# A helical minibinder against a bacterial ABM domain-containing protein

The binder covers a largely nonpolar surface of a bacterial ABM domain-containing protein, formed by several strands, a loop and an adjoining helical stretch. Every structure and binding outcome described here is a computational prediction, not a measurement.

Target: MHAMIQWKVKPDQVETELELLAAVYEELQQREPGNLDYSTFQLDDKVSFIAFANMPKGLGVLGDLAAFQLYRSTLDDRCEQTPSVTVLREVGLYTSVPRRFG

Starting 75-residue binder: SEEEEEGILYLVLLFNPGQFFDVMEEFLSERFRDRVRERIREGELTNEEARELIRDIEENYERYMERFIEYLRSQ

Folding the sequences together gives this model.
């Protein structure tokens, strides 16, 4: 199962949103945690965002990241539409990324 | 599996604890509801508090999960 998260930021908050998101993904790249798939997309209107996430092995570390705590604690204040979550069932997957060892 | 469902519940609590709380309020204990509401109001929900909430739901799993999934799909 996957979570799809959708929100819309206030136009004057988009730069801040992107800066805080970049810090989250920087910390993720440094820590390289398992048990998390997490991707975030900005739509063509520049203010609408969609993220996809799953934790197939249960509780993970996303909430423990300092950058995520800062990002999430201020997110609602930046939003014109605050986050809503939709649960998704995967019905198909294809990727061209080569299989990684270890 | 139970682990996949725990992961989804945790992600919901991380991104929109109010959405989860609105559906599940009548099934949570009064003490736990008051603690969760205070943490949401302050913008702080710790991993330990999220795990306690998930554990309470697991003890009443079938009822909570059925309602929670239905609520998320109806949005």
């Amino acid at each position: 199962m996957h979570a799809m998260i959708q929100w819309k930021v206030k136009p004057d908050q988009v730069e801040t949103e992107l800066e805080l998101l970049a810090a989250v993904y920087e910390e993720l790249q440094q820590r390289e945690p398992g048990n998390l798939d997490y991707s975030t997309f900005q739509l063509d209107d520049k203010v609408s965002f969609i993220a996809f996430a799953n934790m197939p092995k249960g509780l993970g570390v996303l909430g423990d990241l300092a950058a995520f705590q800062l990002y999430r604690s201020t997110l609602d204040d930046r939003c014109e539409q605050t986050p809503s979550v939709t649960v998704l069932r995967e019905v198909g997957l294809y990727t061209s990324v080569p299989r990684r060892f270890g | 599996s139970e682990e996949e469902e725990e992961g989804i519940l945790y992600l919901v609590l991380l991104f929109n604890p109010g959405q989860f709380f609105d559906v599940m309020e009548e099934f949570l204990s009064e003490r736990f509801r008051d603690r969760v509401r205070e943490r949401i109001r302050e913008g702080e929900l710790t991993n330990e508090e999220a795990r306690e909430l998930i554990r309470d739901i697991e003890e009443n799993y079938e009822r909570y999960m059925e309602r929670f999934i239905e609520y998320l799909r109806s949005q």

The binder's first helix makes most of the initial contacts. Each candidate is made from, and compared with, the best design so far.

## Gly7Ser/Phe15Gln/Asn47Tyr

Following Gly7Ser/Phe15Gln/Asn47Tyr, the complex shows impaired predicted binding and cannot be modelled reliably. Binder Phe15 originally rests against target Ile5, Tyr38 and Phe68. Polar glutamine probably suits this hydrophobic pocket poorly, although the other substitutions may contribute.

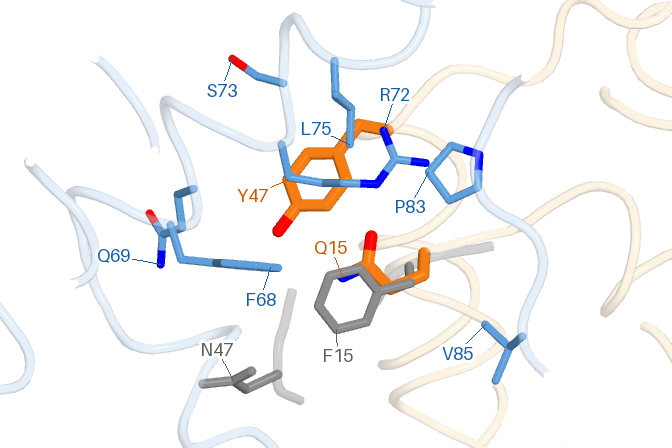
Phe15Gln and Asn47Tyr near target Phe68, Gln69 and Arg72, with old side chains gray, new ones orange and target residues blue. These views use one predicted model apiece and draw its polar contacts as dashes; the text counts only contacts that most of the models share.

## Val12Ile/Glu49Asp

The Val12Ile/Glu49Asp variant's predicted affinity is about the same. Isoleucine's extra carbon turns a glancing contact with target Val85 into packing, while binder position 49 stays off the interface. Neither substitution is kept.

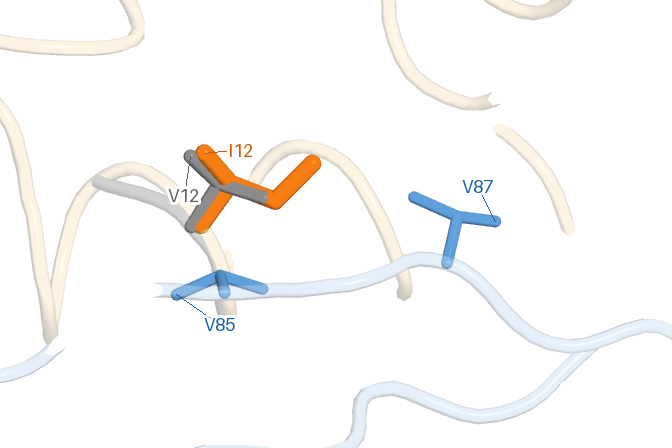
Val12Ile beside target Val85 and Val87.

## Gly7Gln/Phe15Glu

Gly7Gln/Phe15Glu is predicted to weaken the interaction, leaving the binder's placement uncertain. Burying a carboxylate in the pocket that holds binder Phe15 is likely costly. Glutamine may also crowd target Met55 and Gly58, which binder Gly7 grazes.

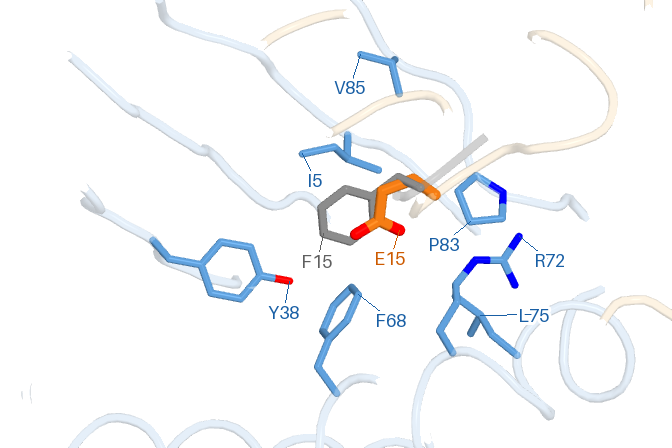
Phe15Glu among target Ile5, Tyr38 and Phe68.

## Leu11Tyr/Gln75Ile

For Leu11Tyr/Gln75Ile, the predicted binding outlook is strongly negative, with no dependable model of the complex. Binder Leu11 nestles against target Ala3, Ala53, Asn54 and Met55, where tyrosine may be too bulky. Binder Gln75 has no lasting contact to lose, making position 11 the likelier cause.

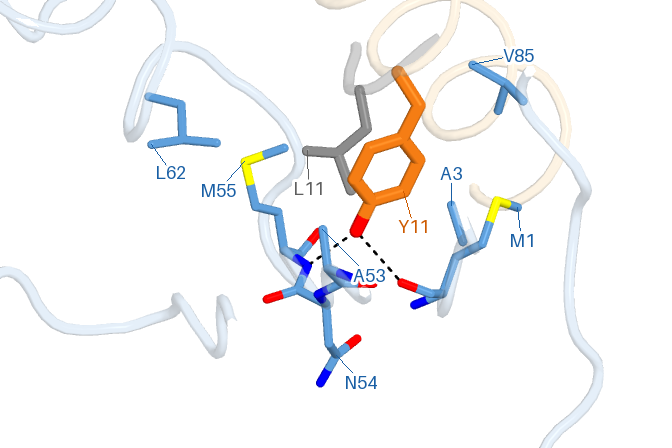
Leu11Tyr near target Ala3, Ala53, Asn54 and Met55.

## Glu6Leu/Ile54Lys/Tyr61Arg

Carrying Glu6Leu/Ile54Lys/Tyr61Arg, the binder is greatly improved in predicted binding, and all three substitutions are carried forward. Leu6 only brushes target Leu59, and Lys54 and Arg61 make no persistent target contact in this model. However, binder Phe68 and Tyr71 now meet target Leu59, and binder Phe27 meets target Met1. The effect may be indirect, through the seating of the helices, and no single substitution can be credited.

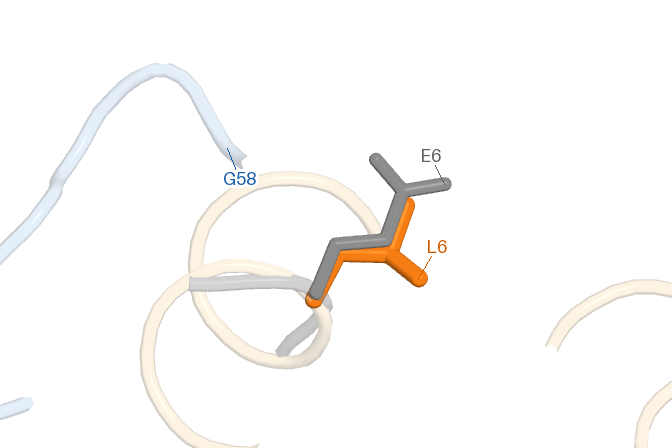
Glu6Leu beside target Gly58.

## Tyr10Phe/Met24Val/Arg67Ala

The Tyr10Phe/Met24Val/Arg67Ala variant is expected to bind about as strongly and is not kept. Binder Phe10 retains packing with target Met55 and Leu59 but lacks the hydroxyl that bonds to the Gly63 backbone. Val24 and Ala67 lie off the interface. Gains elsewhere, including a hydrogen bond from binder Asn47 to target Gln69, may offset the losses.

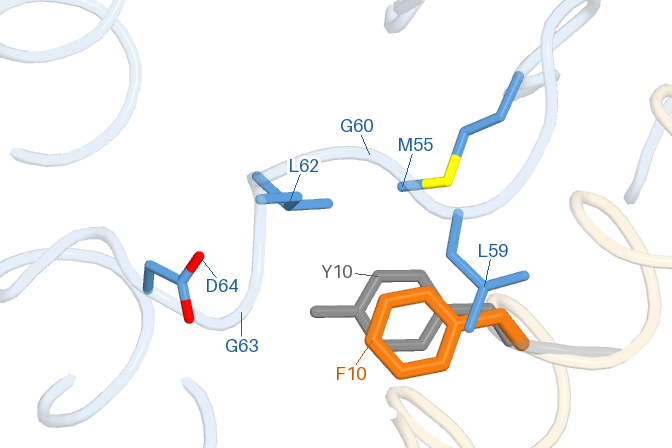
Tyr10Phe near target Met55, Leu59 and Gly63.

## Phe15Tyr/Ile69Glu/Tyr71Phe

Following Phe15Tyr/Ile69Glu/Tyr71Phe, modelled binding is impaired. Binder Tyr15 gains a hydrogen bond to target Tyr38 and reaches Pro83, but loses packing with Tyr38 and Leu62. Binder Phe71 gives up tyrosine's contact with target Leu59 and its hydrogen bond to the Gly60 backbone. Either change could be responsible; position 69 makes no stable contact.

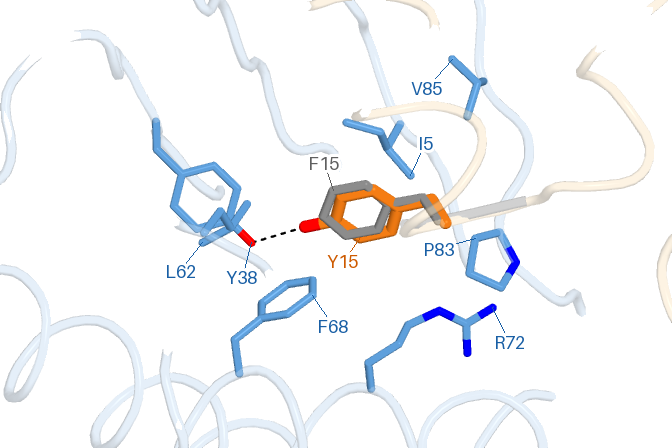
Phe15Tyr among target Ile5, Tyr38, Phe68 and Pro83.

## Leu6Val/Asn16Gly/Gln19Asn

The Leu6Val/Asn16Gly/Gln19Asn variant's predicted affinity falls sharply, and its position on the target is unresolved. Binder Asn16 and Gln19 normally hydrogen-bond to the backbone of target Pro83 and Val85, respectively. Glycine has no side-chain amide and asparagine has less reach than glutamine, so both anchors may fail.

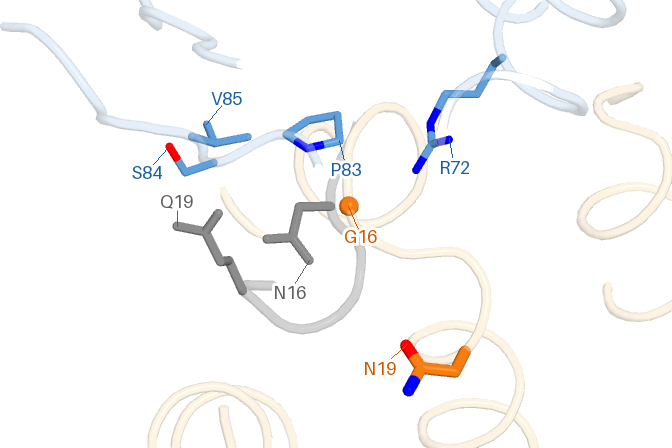
Asn16Gly and Gln19Asn beside target Pro83, Ser84 and Val85.

## Tyr10Phe/Asn16Val/Gln75Asn

Tyr10Phe/Asn16Val/Gln75Asn weakens the predicted interaction. Binder Val16 lies against target Pro83, Ser84 and Val85 but cannot reproduce asparagine's hydrogen bond. Binder Phe10 keeps only target Leu59, which binder Phe68 and Tyr71 release. Since Tyr10Phe appeared in a neutral candidate, position 16 is a plausible, unconfirmed cause.

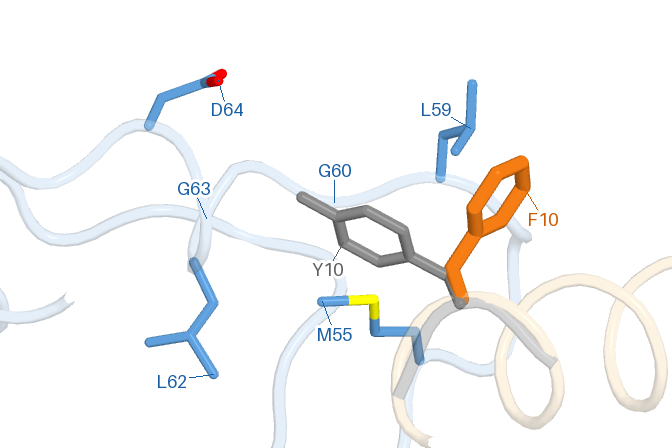
Tyr10Phe beside target Met55, Leu59 and Gly60.

## Arg67Phe/Gln75Glu

The computed binding outlook for Arg67Phe/Gln75Glu is negative. Binder Phe67 finds no partner, while Glu75 moves from near target Asp64 onto Leu59. Binder Phe68 and Tyr71 lose target Leu59, and Tyr71 its bond to Gly60. A carboxylate is probably a poor replacement for aromatic rings against leucine.

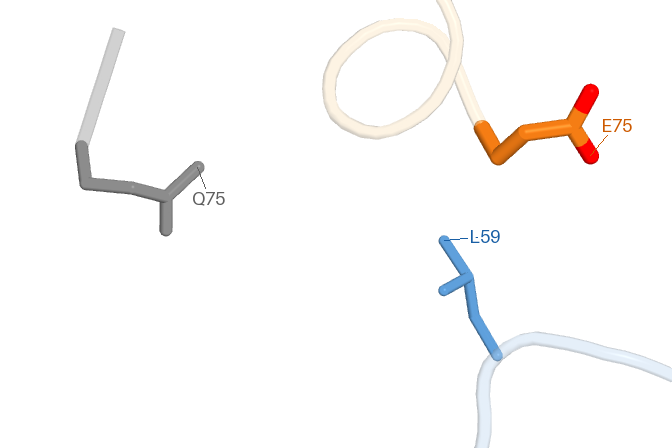
Gln75Glu near target Leu59, with the old binder superimposed on the new pose.

## Glu44Gly/Ala50Ile

With Glu44Gly/Ala50Ile, predicted binding improves, and both substitutions are retained. Binder Ile50 reaches target Arg72, whose long side chain offers nonpolar surface. The backbone of binder Leu45 also bonds to Arg72, and binder Asn47 to the target Gln69 backbone. Gly44 makes no contact but may let its loop adjust. These gains apparently outweigh the hydrogen bonds lost by binder Tyr10 and Leu14.

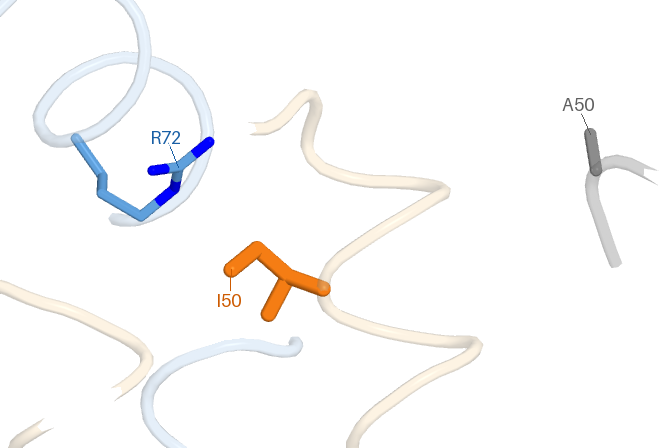
Ala50Ile beside target Arg72, with the old binder superimposed on the new pose.

## Met24Val/Glu49Asp/Lys54Glu

The Met24Val/Glu49Asp/Lys54Glu variant is expected to bind far less strongly. In the best design so far, binder Lys54 now lies along target Leu59, bonds to the Gly60 backbone and forms a salt bridge with Asp64. Glutamate instead puts negative charge beside Asp64. This reversal is the likely cause, as the other substitutions are off the interface and appeared in neutral candidates.

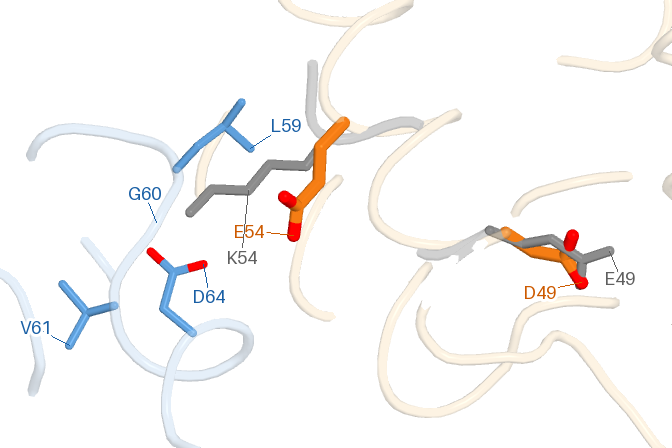
Lys54Glu and Glu49Asp, with target Leu59, Gly60 and Asp64.

## Glu3Val/Glu4Gln/Leu14Pro

Following Glu3Val/Glu4Gln/Leu14Pro, predicted binding is severely impaired and no trustworthy arrangement emerges. Binder Leu14 normally contacts target Leu62, Gly63 and Phe68; proline probably forfeits this packing and distorts the helix. Binder Glu3 and Glu4, which engage target Lys57, Gly58, Met1 and Pro56, may also matter.

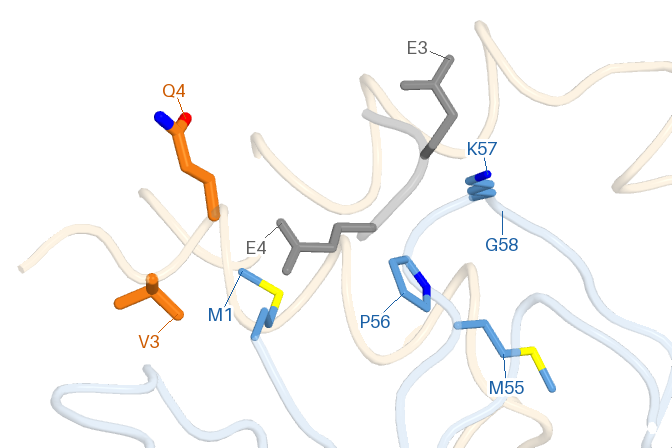
Glu3Val and Glu4Gln near target Met1, Pro56 and Lys57, with the variant superimposed on the earlier pose.

## Asn47Asp/Ile50Leu/Lys54Ile

The Asn47Asp/Ile50Leu/Lys54Ile variant's predicted affinity decreases greatly. All three binder positions disengage: 47 from target Gln69 and Arg72, 50 from Arg72, and 54 from Leu59, Gly60 and Asp64. Aspartate lacks asparagine's hydrogen-bond donor, leucine branches differently, and isoleucine cannot form a salt bridge. Their individual costs are inseparable here.

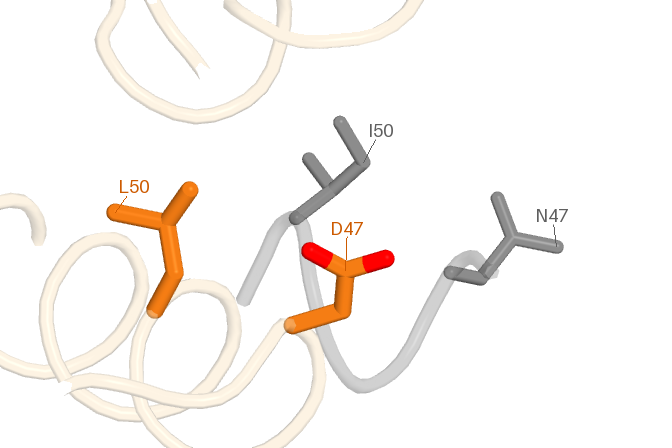
Asn47Asp and Ile50Leu, with the old binder superimposed on the new pose and no target residue close enough to draw.

## Val12Ile/Glu49Asp/Glu62Asp

Val12Ile/Glu49Asp/Glu62Asp is predicted to strengthen the interaction, and all three are carried forward. Binder Ile12 meets target Val85 as valine does, and neither aspartate engages the target. The backbone of binder Leu14 regains its bond to target Arg72. The contacts explain little, particularly since Val12Ile/Glu49Asp was neutral in the starting design.

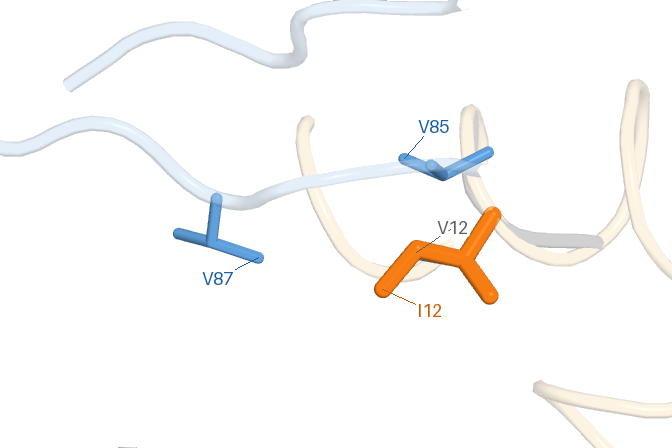
Val12Ile near target Val85 and Val87.

## Glu5Trp/Leu45Lys/Lys54Glu

The predicted binding outlook for Glu5Trp/Leu45Lys/Lys54Glu is markedly negative. Binder Trp5 simply keeps the contact with target Met1. Binder Glu54 loses lysine's bonds to target Gly60 and Asp64, and binder positions 45, 47 and 50 loosen from target Arg72, which Lys45 may repel. A new salt bridge from binder Arg51 to target Asp64 apparently cannot compensate.

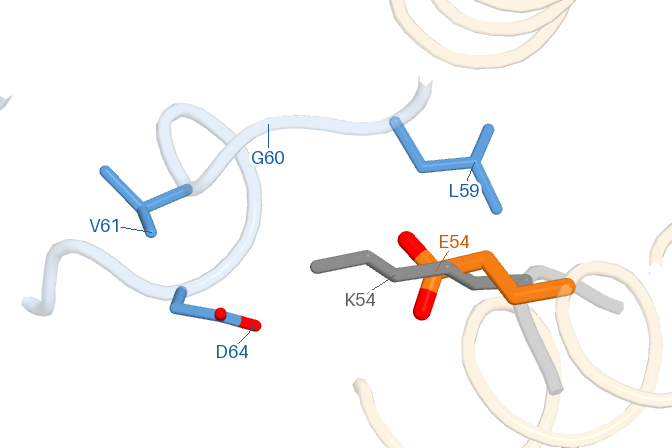
Lys54Glu near target Leu59, Gly60 and Asp64.

## Glu4Ile/Leu14Val/Phe15Tyr

Carrying Glu4Ile/Leu14Val/Phe15Tyr, the binder is impaired in predicted binding. Ile4 cannot bond to the target Met1 backbone as glutamate does, and the shorter Val14 no longer reaches target Leu62 or Gly63. Binder Tyr15 again trades packing for a hydrogen bond with target Tyr38, while binder Leu45, Asn47 and Ile50 lose their contacts with target Arg72. Any of these could contribute.

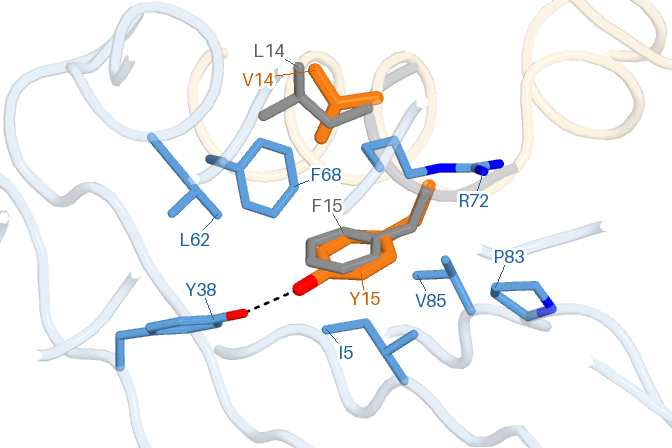
Leu14Val and Phe15Tyr near target Tyr38, Leu62 and Phe68.

## The resulting design

The best design overall carries Glu6Leu/Val12Ile/Glu44Gly/Glu49Asp/Ala50Ile/Ile54Lys/Tyr61Arg/Glu62Asp. Its interface is confidently modelled, and its predicted binding is far better than the starting design's.

Final sequence: SEEEELGILYLILLFNPGQFFDVMEEFLSERFRDRVRERIREGGLTNEDIRELKRDIEENRDRYMERFIEYLRSQ

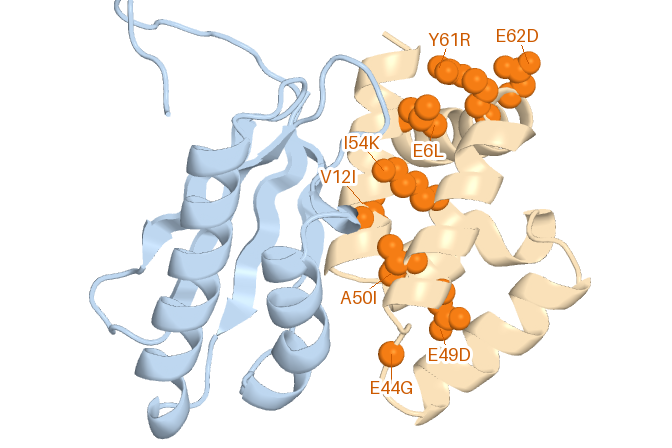
The final complex, with the target pale blue, the binder pale orange and side chains that differ from the start as orange spheres.

## What this target wants from a binder

The predictions favor a closely fitted hydrophobic first helix: binder Ile8 against target Met1 and Ala3, Leu11 against Ala53 and Met55, Leu14 against Leu62 and Phe68, and Phe15 against Ile5 and Tyr38. Binder position 10 appears to tolerate either tyrosine or phenylalanine, and position 12 valine or isoleucine.

Around this core, they favor amides at binder positions 16 and 19 for the backbone of target Pro83 and Val85. On the fourth helix, they favor Asn47 and Ile50 for target Gln69 and Arg72, and Lys54 to cover target Leu59 while pairing with Asp64.

Although substitutions were always tested in combination, the models argue against polar or charged groups at binder position 15, extra bulk at 11, proline or a shorter side chain at 14, removing the amide at 16, and above all negative charge at 54.